# Antibody Fv mutations against a Marinobacterium flavodoxin

The target was flavodoxin from an unclassified Marinobacterium.

Target sequence: MSNLLIAVGTVYGSTIDLAEEAIEVLAAMGHSAEMFMDFQTNQLNSDSILLIMTASTGMGDIPDNLMGFYCDLLDEKPDLKDQRFAIVGLGDSGYDYFNGAARRLNELLLELGAQPVAETLLVDANEHPDPAEPIASWLATFNAY

Starting Fv, with heavy (HC) and light (LC) chains each numbered sequentially: VH: QVQLQESGPGLVKPSETLSLTCTVSGSSISSYFWHWVRQPPGKGLEGLGVIFPDDNTNYNSALMSRVTISKDNSKSQVSLKMSSLTAADTAVYYCARGSIGIGMDVWGQGTTVTVSS VL: DIQMTQSPSSLSASLGDRVTISCSASQGIGSKLNWYQQKPDGTVKLLIYYASRLQSGVPSRFSGSGSGTDYTLTISSLQPEDIATYYCQQTYSAPVTFGGGTKLEIK

Folding the sequences together gives this model.
Amino acid sequence: MSNLLIAVGTVYGSTIDLAEEAIEVLAAMGHSAEMFMDFQTNQLNSDSILLIMTASTGMGDIPDNLMGFYCDLLDEKPDLKDQRFAIVGLGDSGYDYFNGAARRLNELLLELGAQPVAETLLVDANEHPDPAEPIASWLATFNAY
Amino acid sequence: QVQLQESGPGLVKPSETLSLTCTVSGSSISSYFWHWVRQPPGKGLEGLGVIFPDDNTNYNSALMSRVTISKDNSKSQVSLKMSSLTAADTAVYYCARGSIGIGMDVWGQGTTVTVSS
Amino acid sequence: DIQMTQSPSSLSASLGDRVTISCSASQGIGSKLNWYQQKPDGTVKLLIYYASRLQSGVPSRFSGSGSGTDYTLTISSLQPEDIATYYCQQTYSAPVTFGGGTKLEIK
């Protein structure tokens, strides 16, 4: 049994629905998870897996509700060598930089020493009428719960 | 320490193509945005375009038919090509590194390009 | 493209003065607004990102504020090394665009 902290980045709320479905999938696997819309660096801990589920827009922008967390990571530069994480990005291949938020957060967490439990999943909203399916399959691939 | 150095011809003739190179040290090329910015004499900063980590580009709409930005990860280089030069293209040209949410956090020192017959 | 309007275009102030520079966007830019300093020798550096976040190594006398379309750079107590031209820049939408600049001089 693992505990997951789900940091959600969204523009119009659609990522919230996908995070709720992810919580149900994780519960069926025997894991607990909680979603946060205003995730903060002081919530990080080594006993939990950080799961980031985030949209991107335009130039790969990080959604406003996740921007504070991103900026705080840049300013504080915490040592995350004991923090496990995984990221799924929800993007649109029609924009200038596809899934930029997810890609940037992955690079930043790795730079701070965090330990990925899976390869970052990049989902294209234009190609997946049901993004929950590839997310559920991906959740089953995590290296360590 | 991250350093960016622009290089290229200082004097170019009208109608020719400008080729500038930005050599990057102390930073990966592949993880960042790379901008070209120019400043005509006595005027402000004008963005020319950006190349993203996935090699997609976006160019200043007024210049997009004449501008090409590319990168070579193995040489740690970012390049600008601008065709059909006129005297109005006389400027100091800068390369700059960027990333999401930060803007342009490292700048080159700039290189002066004069377009004259 | 998003137009960025800076005011004033030039400014003279005395050492120790509080200096305020304004930047207005042609549409809302979600606080994706940066401030740059260009020294007289042409050197450019980032001062403020995301409207109000101070870049590492920048003196605390610099601050940024604003939201929506209207943003401000403030220098709380002007120092001699602050002689420069200051530019705002939006990164909300490609192409990224700069304000026209504010040239700051010491009386």

All structures and outcomes here were computed, and none was measured experimentally.

## LC V96L

The first candidate lengthened LC Val96, which rested against target Met59. Predicted binding was essentially unchanged, and valine was kept. Leucine met the same methionine, suggesting that either aliphatic side chain suffices.

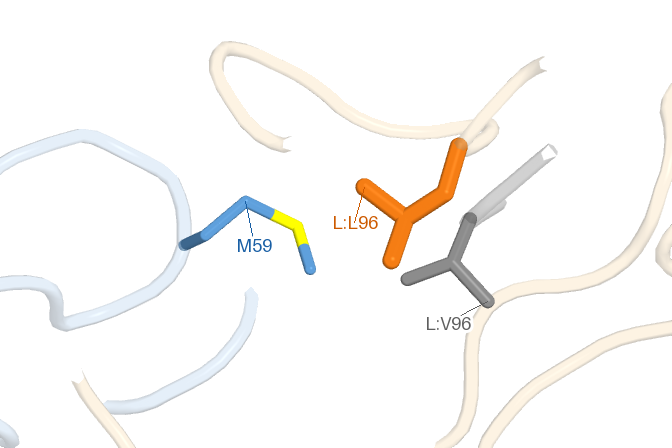
LC V96L beside target Met59, with the old side chain gray, the new one orange and target residues blue. Only one of the repeated predictions is pictured each time, with dashes for its possible hydrogen bonds; some don't hold up in repeat predictions, and the text doesn't count them.

## HC F52R

HC Phe52, which contacted target Met59, Asp96 and Tyr97, became arginine. Predicted binding was weaker. Arginine formed a salt bridge with Asp96 and still touched Tyr97, but left Met59, and HC Asn56 lost its hydrogen bond to the Asp96 backbone. The charge pair apparently could not replace the aromatic packing.

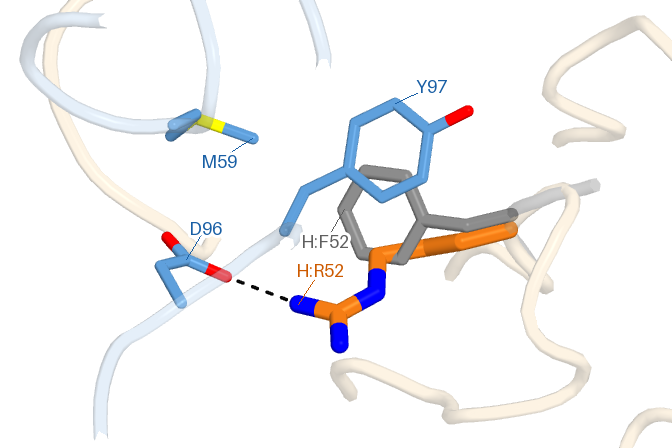
HC F52R with target Met59, Asp96 and Tyr97.

## HC P53L

Leucine replaced HC Pro53, which lay against target Tyr97. The result was a large predicted loss. Leucine also reached Tyr97, so the contacts offered no explanation; proline's rigid ring may help shape CDR-H2.

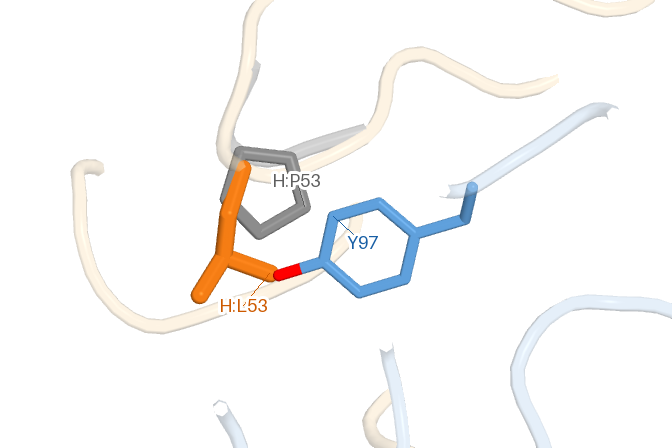
HC P53L next to target Tyr97.

## HC S31I, P53R, G101W and LC Y92N

Of these four positions, only HC Pro53 had a substantial contact, with target Tyr97. HC Ser31 grazed target Glu107, HC Gly101 brushed Met67 and Tyr70, and LC Tyr92 skirted Asp61. The set was predicted to diminish binding severely. No reliable complex emerged, and no single mutation could be blamed.

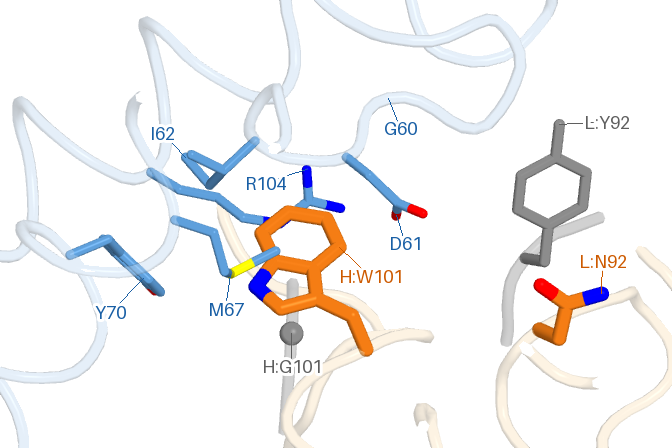
HC G101W and LC Y92N with target Gly60, Asp61, Ile62, Met67, Tyr70 and Arg104.

## HC I100E

This candidate put glutamate in place of HC Ile100, which nestled among target Gly60, Asp61, Ile62, Tyr97, Gly100 and Arg104 and hydrogen-bonded to Tyr70 through its backbone. The mutation was predicted to be damaging. Glutamate kept the hydrogen bond but lost Asp61 and Tyr97, and formed no salt bridge with Arg104. Partly burying a negative charge near Asp61 was probably costly.

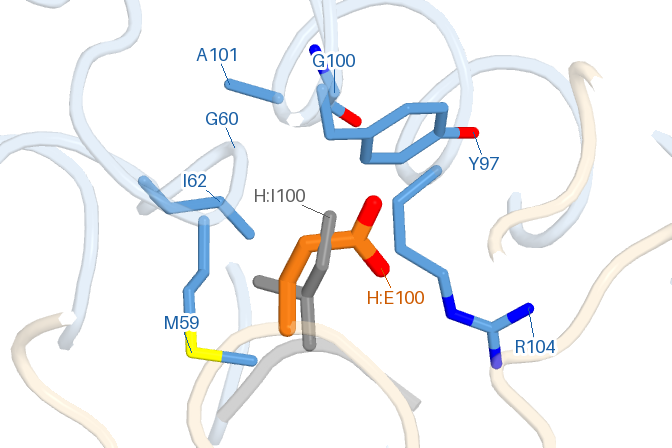
HC I100E among target Met59, Gly60, Ile62, Tyr97, Gly100, Ala101 and Arg104.

## HC S31H, F33W, P53F and LC V96I

Before mutation, HC Ser31 lightly touched target Glu107, HC Phe33 and Pro53 both met Tyr97, and LC Val96 met Met59. With all four changed, predicted binding was much weaker. HC His31 hydrogen-bonded to Glu107 and LC Ile96 stayed on Met59, but HC Trp33 shifted to Met59 and HC Phe53 to Arg103. HC Phe52, Asp54 and Asn56 also lost contacts with target Asp96 or Tyr97, so a loosened hold on that loop was the likely cause.

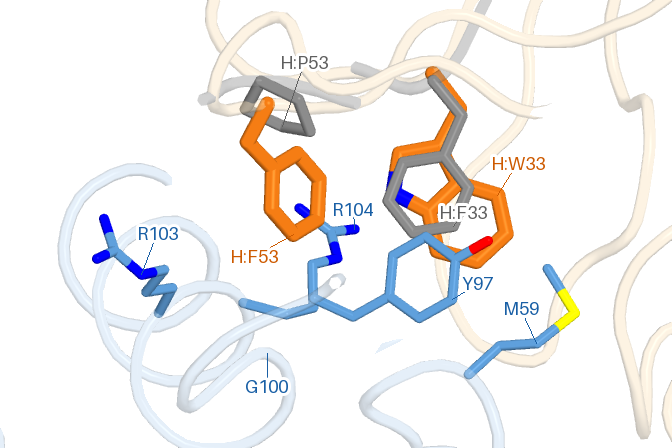
HC P53F and F33W with target Met59, Tyr97, Gly100, Arg103 and Arg104.

## HC S99L

HC Ser99, at the fringe of target Tyr70 and Arg104, became leucine. This was predicted to boost binding, and the candidate replaced the starting Fv as the working design. Leucine lay against Arg104, plausibly covering the nonpolar stem of that side chain.

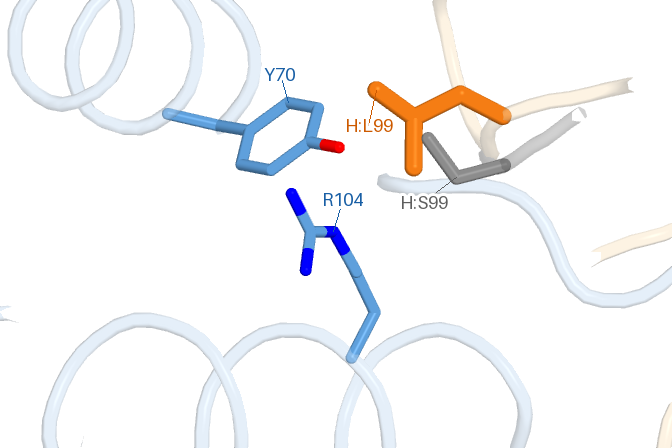
HC S99L near target Tyr70 and Arg104.

## LC K32Y

Tyrosine replaced LC Lys32, which formed salt bridges with target Asp61 and Asp64 and hydrogen-bonded to the Ile62 backbone. The exchange was predicted to be tolerated, without benefit, and was not adopted. Tyrosine leaned on Asp61 and hydrogen-bonded to the backbones of Ile62 and Asp64, apparently offsetting the lost salt bridges.

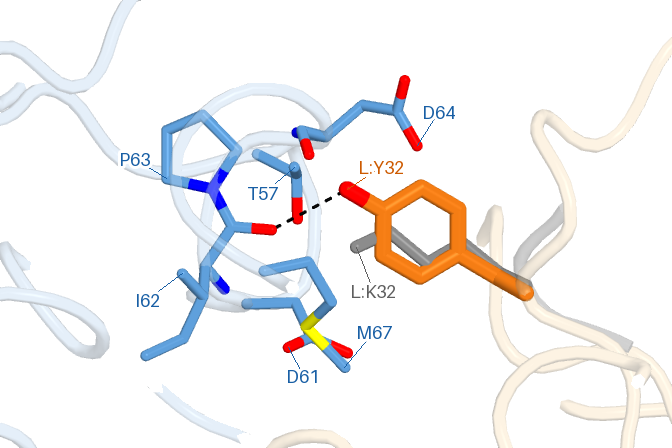
LC K32Y with target Thr57, Asp61, Ile62, Pro63, Asp64 and Met67.

## HC G98H and LC S31Y, K32Y, Y50H

HC Gly98 and LC Ser31 had no consistent target contact, whereas LC Lys32 engaged target Asp61, Ile62 and Asp64, and LC Tyr50 rested on Met67. Mutating all four gave a predicted gain, and the set entered the working design.

LC Tyr31 and His50 converged on Asp64, with His50 forming a hydrogen bond and retaining Met67. LC Tyr32 contacted Thr57 and Asp61 and bonded to the Ile62 and Asp64 backbones, while HC His98 only grazed Met59. Fuller coverage of Asp64 may have outweighed contacts lost at HC Ile100 and LC Arg53. No single mutation could be credited, and K32Y alone had been neutral.

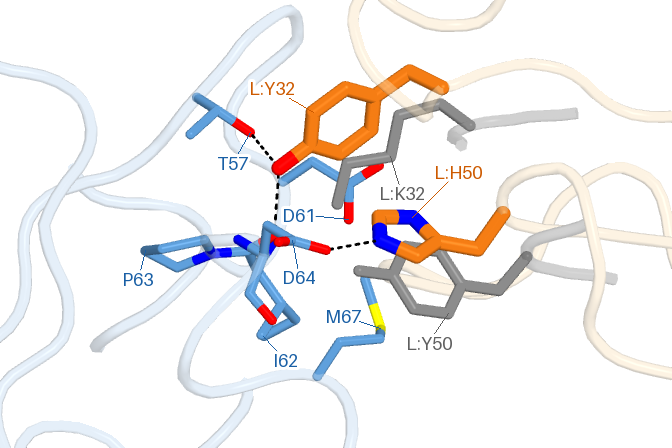
LC K32Y and Y50H with target Thr57, Asp61, Ile62, Pro63, Asp64 and Met67.

## HC F33R

HC Phe33, now touching both target Met59 and Tyr97, was changed to arginine. Predicted binding weakened. Arginine hydrogen-bonded to the Met59 and Gly60 backbones and paired with Asp61, but gave up the ring's packing. As at HC position 52, nonpolar contact seemed more valuable than a salt bridge.

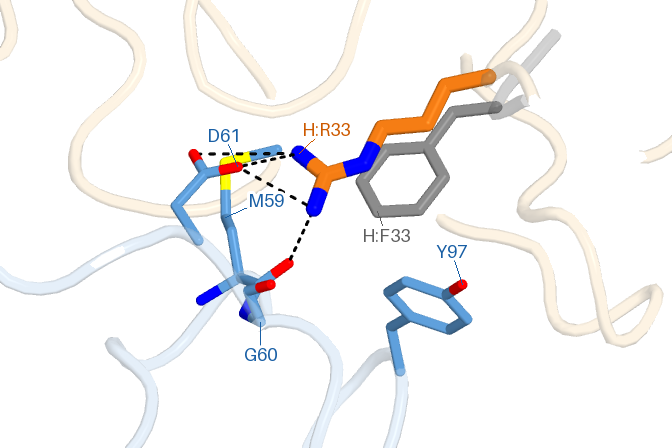
HC F33R with target Met59, Gly60, Asp61 and Tyr97.

## HC P53L in the updated working design

Leucine was again substituted for HC Pro53, which still lay on target Tyr97. It was predicted to diminish binding, though less sharply than before. The Tyr97 contact persisted and some packing appeared elsewhere, but HC Asn58 left target Asp96 and LC Tyr32 lost both hydrogen bonds. Such distant changes suggested a shifted binding pose.

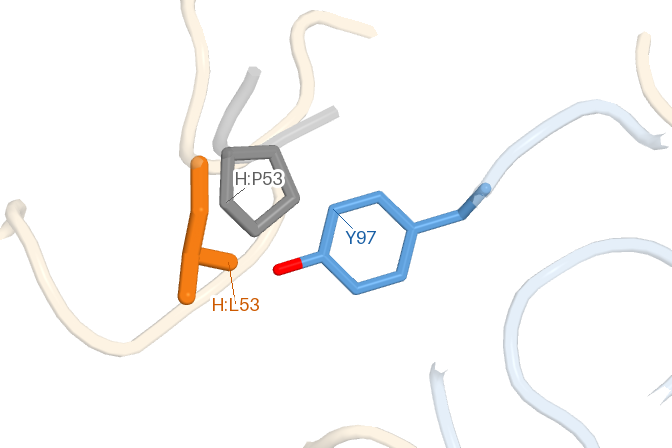
HC P53L against target Tyr97.

## HC P53F

This candidate exchanged HC Pro53, on target Tyr97, for phenylalanine alone. Predicted binding was far weaker. The new ring touched Tyr97, yet HC Asn56 and Asn58 both released target Asp96, consistent with proline positioning the rest of CDR-H2.

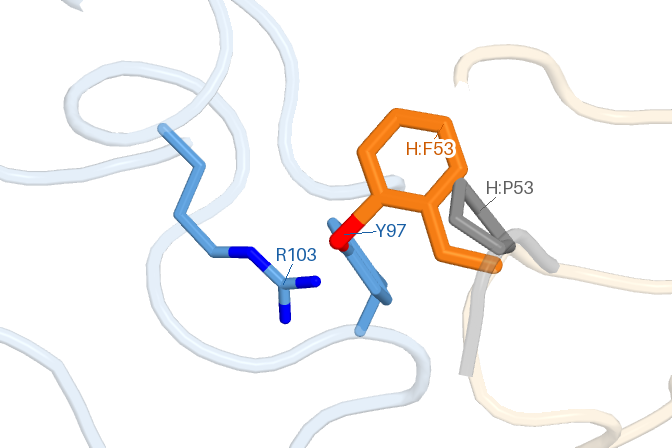
HC P53F with target Tyr97 and Arg103.

## HC L99F

HC Leu99, by now only brushing target Tyr70 and Arg104, became phenylalanine. The change was predicted to be neutral, and leucine stayed. Phenylalanine reached target Leu74 while HC Ile102 lost it, apparently trading one hydrophobic contact for another.

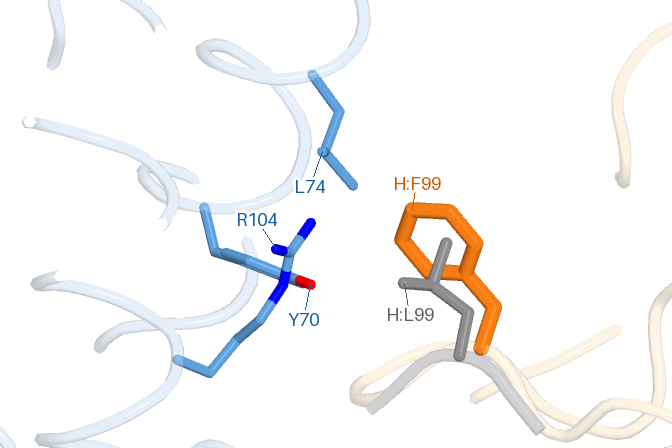
HC L99F near target Tyr70, Leu74 and Arg104.

## HC F52M and LC Y31K, Y32L, R53K

HC Phe52 contacted target Asp96 and Tyr97, LC Tyr31 covered Asp64, LC Tyr32 spanned Thr57, Asp61, Ile62 and Asp64, and LC Arg53 touched Cys71. Replacing them together was predicted to be highly damaging. The complex could not be modelled with confidence; removing three aromatic rings at once was a plausible cause.

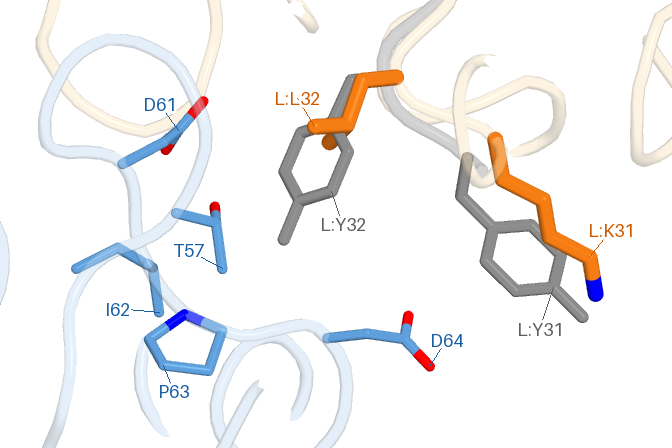
LC Y32L and Y31K laid onto the working design's pose, with target Thr57, Asp61, Ile62, Pro63 and Asp64.

## LC Y92W

Tryptophan replaced LC Tyr92, which made only glancing contact with target Gly58 and Met59. The mutation was predicted to be advantageous and joined the working design. The larger indole settled against target Val11 and Thr57, probably extending the buried surface.

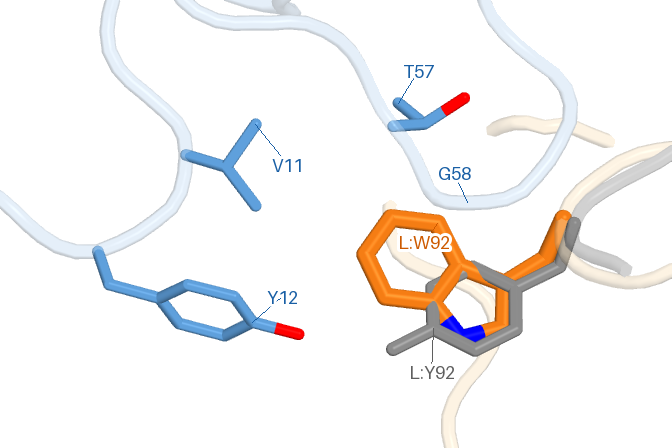
LC Y92W with target Val11, Tyr12, Thr57 and Gly58.

## HC F52Y, I102M and LC Y31D, Y32P

HC Phe52 lay on target Met59, Asp96 and Tyr97, HC Ile102 on Leu74, LC Tyr31 on Asp64, and LC Tyr32 along Thr57, Asp61, Ile62 and Asp64. The four mutations produced a predicted loss and were not kept. HC Tyr52 preserved its contacts and added a hydrogen bond to Asp96, but HC Met102 scarcely reached Leu74. LC Asp31 brought a like charge near Asp64, and LC Pro32 lost both hydrogen bonds. The LC mutations were the likelier cause, though neither was tested alone.

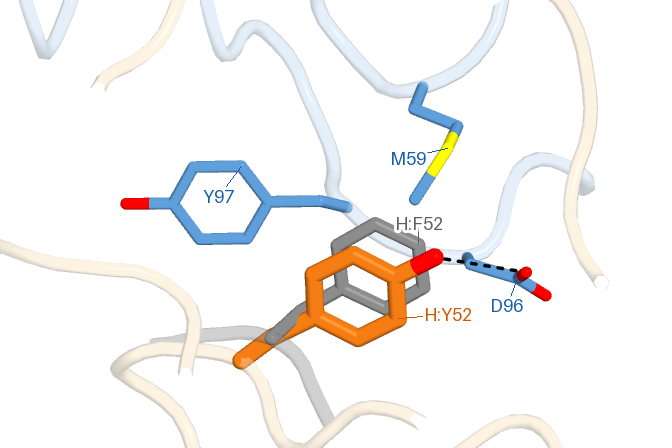
HC F52Y with target Met59, Asp96 and Tyr97.

## The resulting design

The best design carried HC G98H and S99L with LC S31Y, K32Y, Y50H and Y92W. Its predicted binding was much stronger than that of the starting Fv, and its interface was modelled confidently.

Final sequence: VH: QVQLQESGPGLVKPSETLSLTCTVSGSSISSYFWHWVRQPPGKGLEGLGVIFPDDNTNYNSALMSRVTISKDNSKSQVSLKMSSLTAADTAVYYCARHLIGIGMDVWGQGTTVTVSS VL: DIQMTQSPSSLSASLGDRVTISCSASQGIGYYLNWYQQKPDGTVKLLIYHASRLQSGVPSRFSGSGSGTDYTLTISSLQPEDIATYYCQQTWSAPVTFGGGTKLEIK

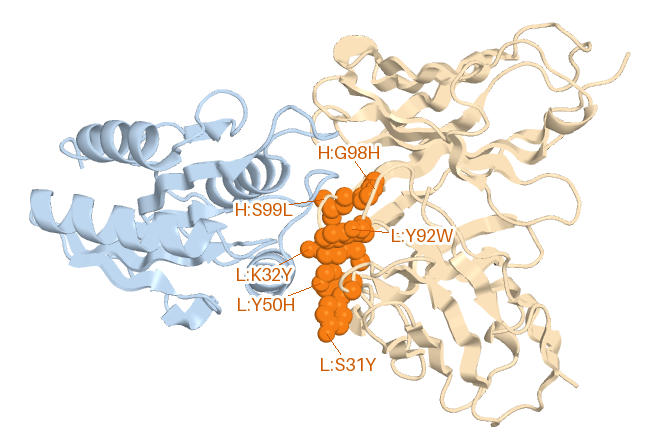
The final complex, with the target pale blue, the binder pale orange and side chains that differ from the start as orange spheres.

## What the predictions favored

Around target Met59, Asp96 and Tyr97, the predictions favored aromatic rings at HC 33 and 52 and proline at HC 53, with HC Asn56 and Asn58 hydrogen-bonding to Asp96. In CDR-H3, they favored hydrophobic side chains: isoleucine at HC 100 against target Ile62 and Arg104, and leucine or phenylalanine at HC 99.

On the LC, Tyr31, Tyr32 and His50 were favored as a group around target Asp61, Ile62 and Asp64, supplying rings and hydrogen bonds. Tryptophan at LC 92 extended the interface to target Val11 and Thr57, and valine or leucine at LC 96 suited Met59.

The predictions argued against replacing HC Pro53, trading either HC phenylalanine for arginine, or placing glutamate at HC 100. Less certainly, they also disfavored stripping the LC tyrosines at 31 and 32 or putting an acidic side chain beside target Asp64.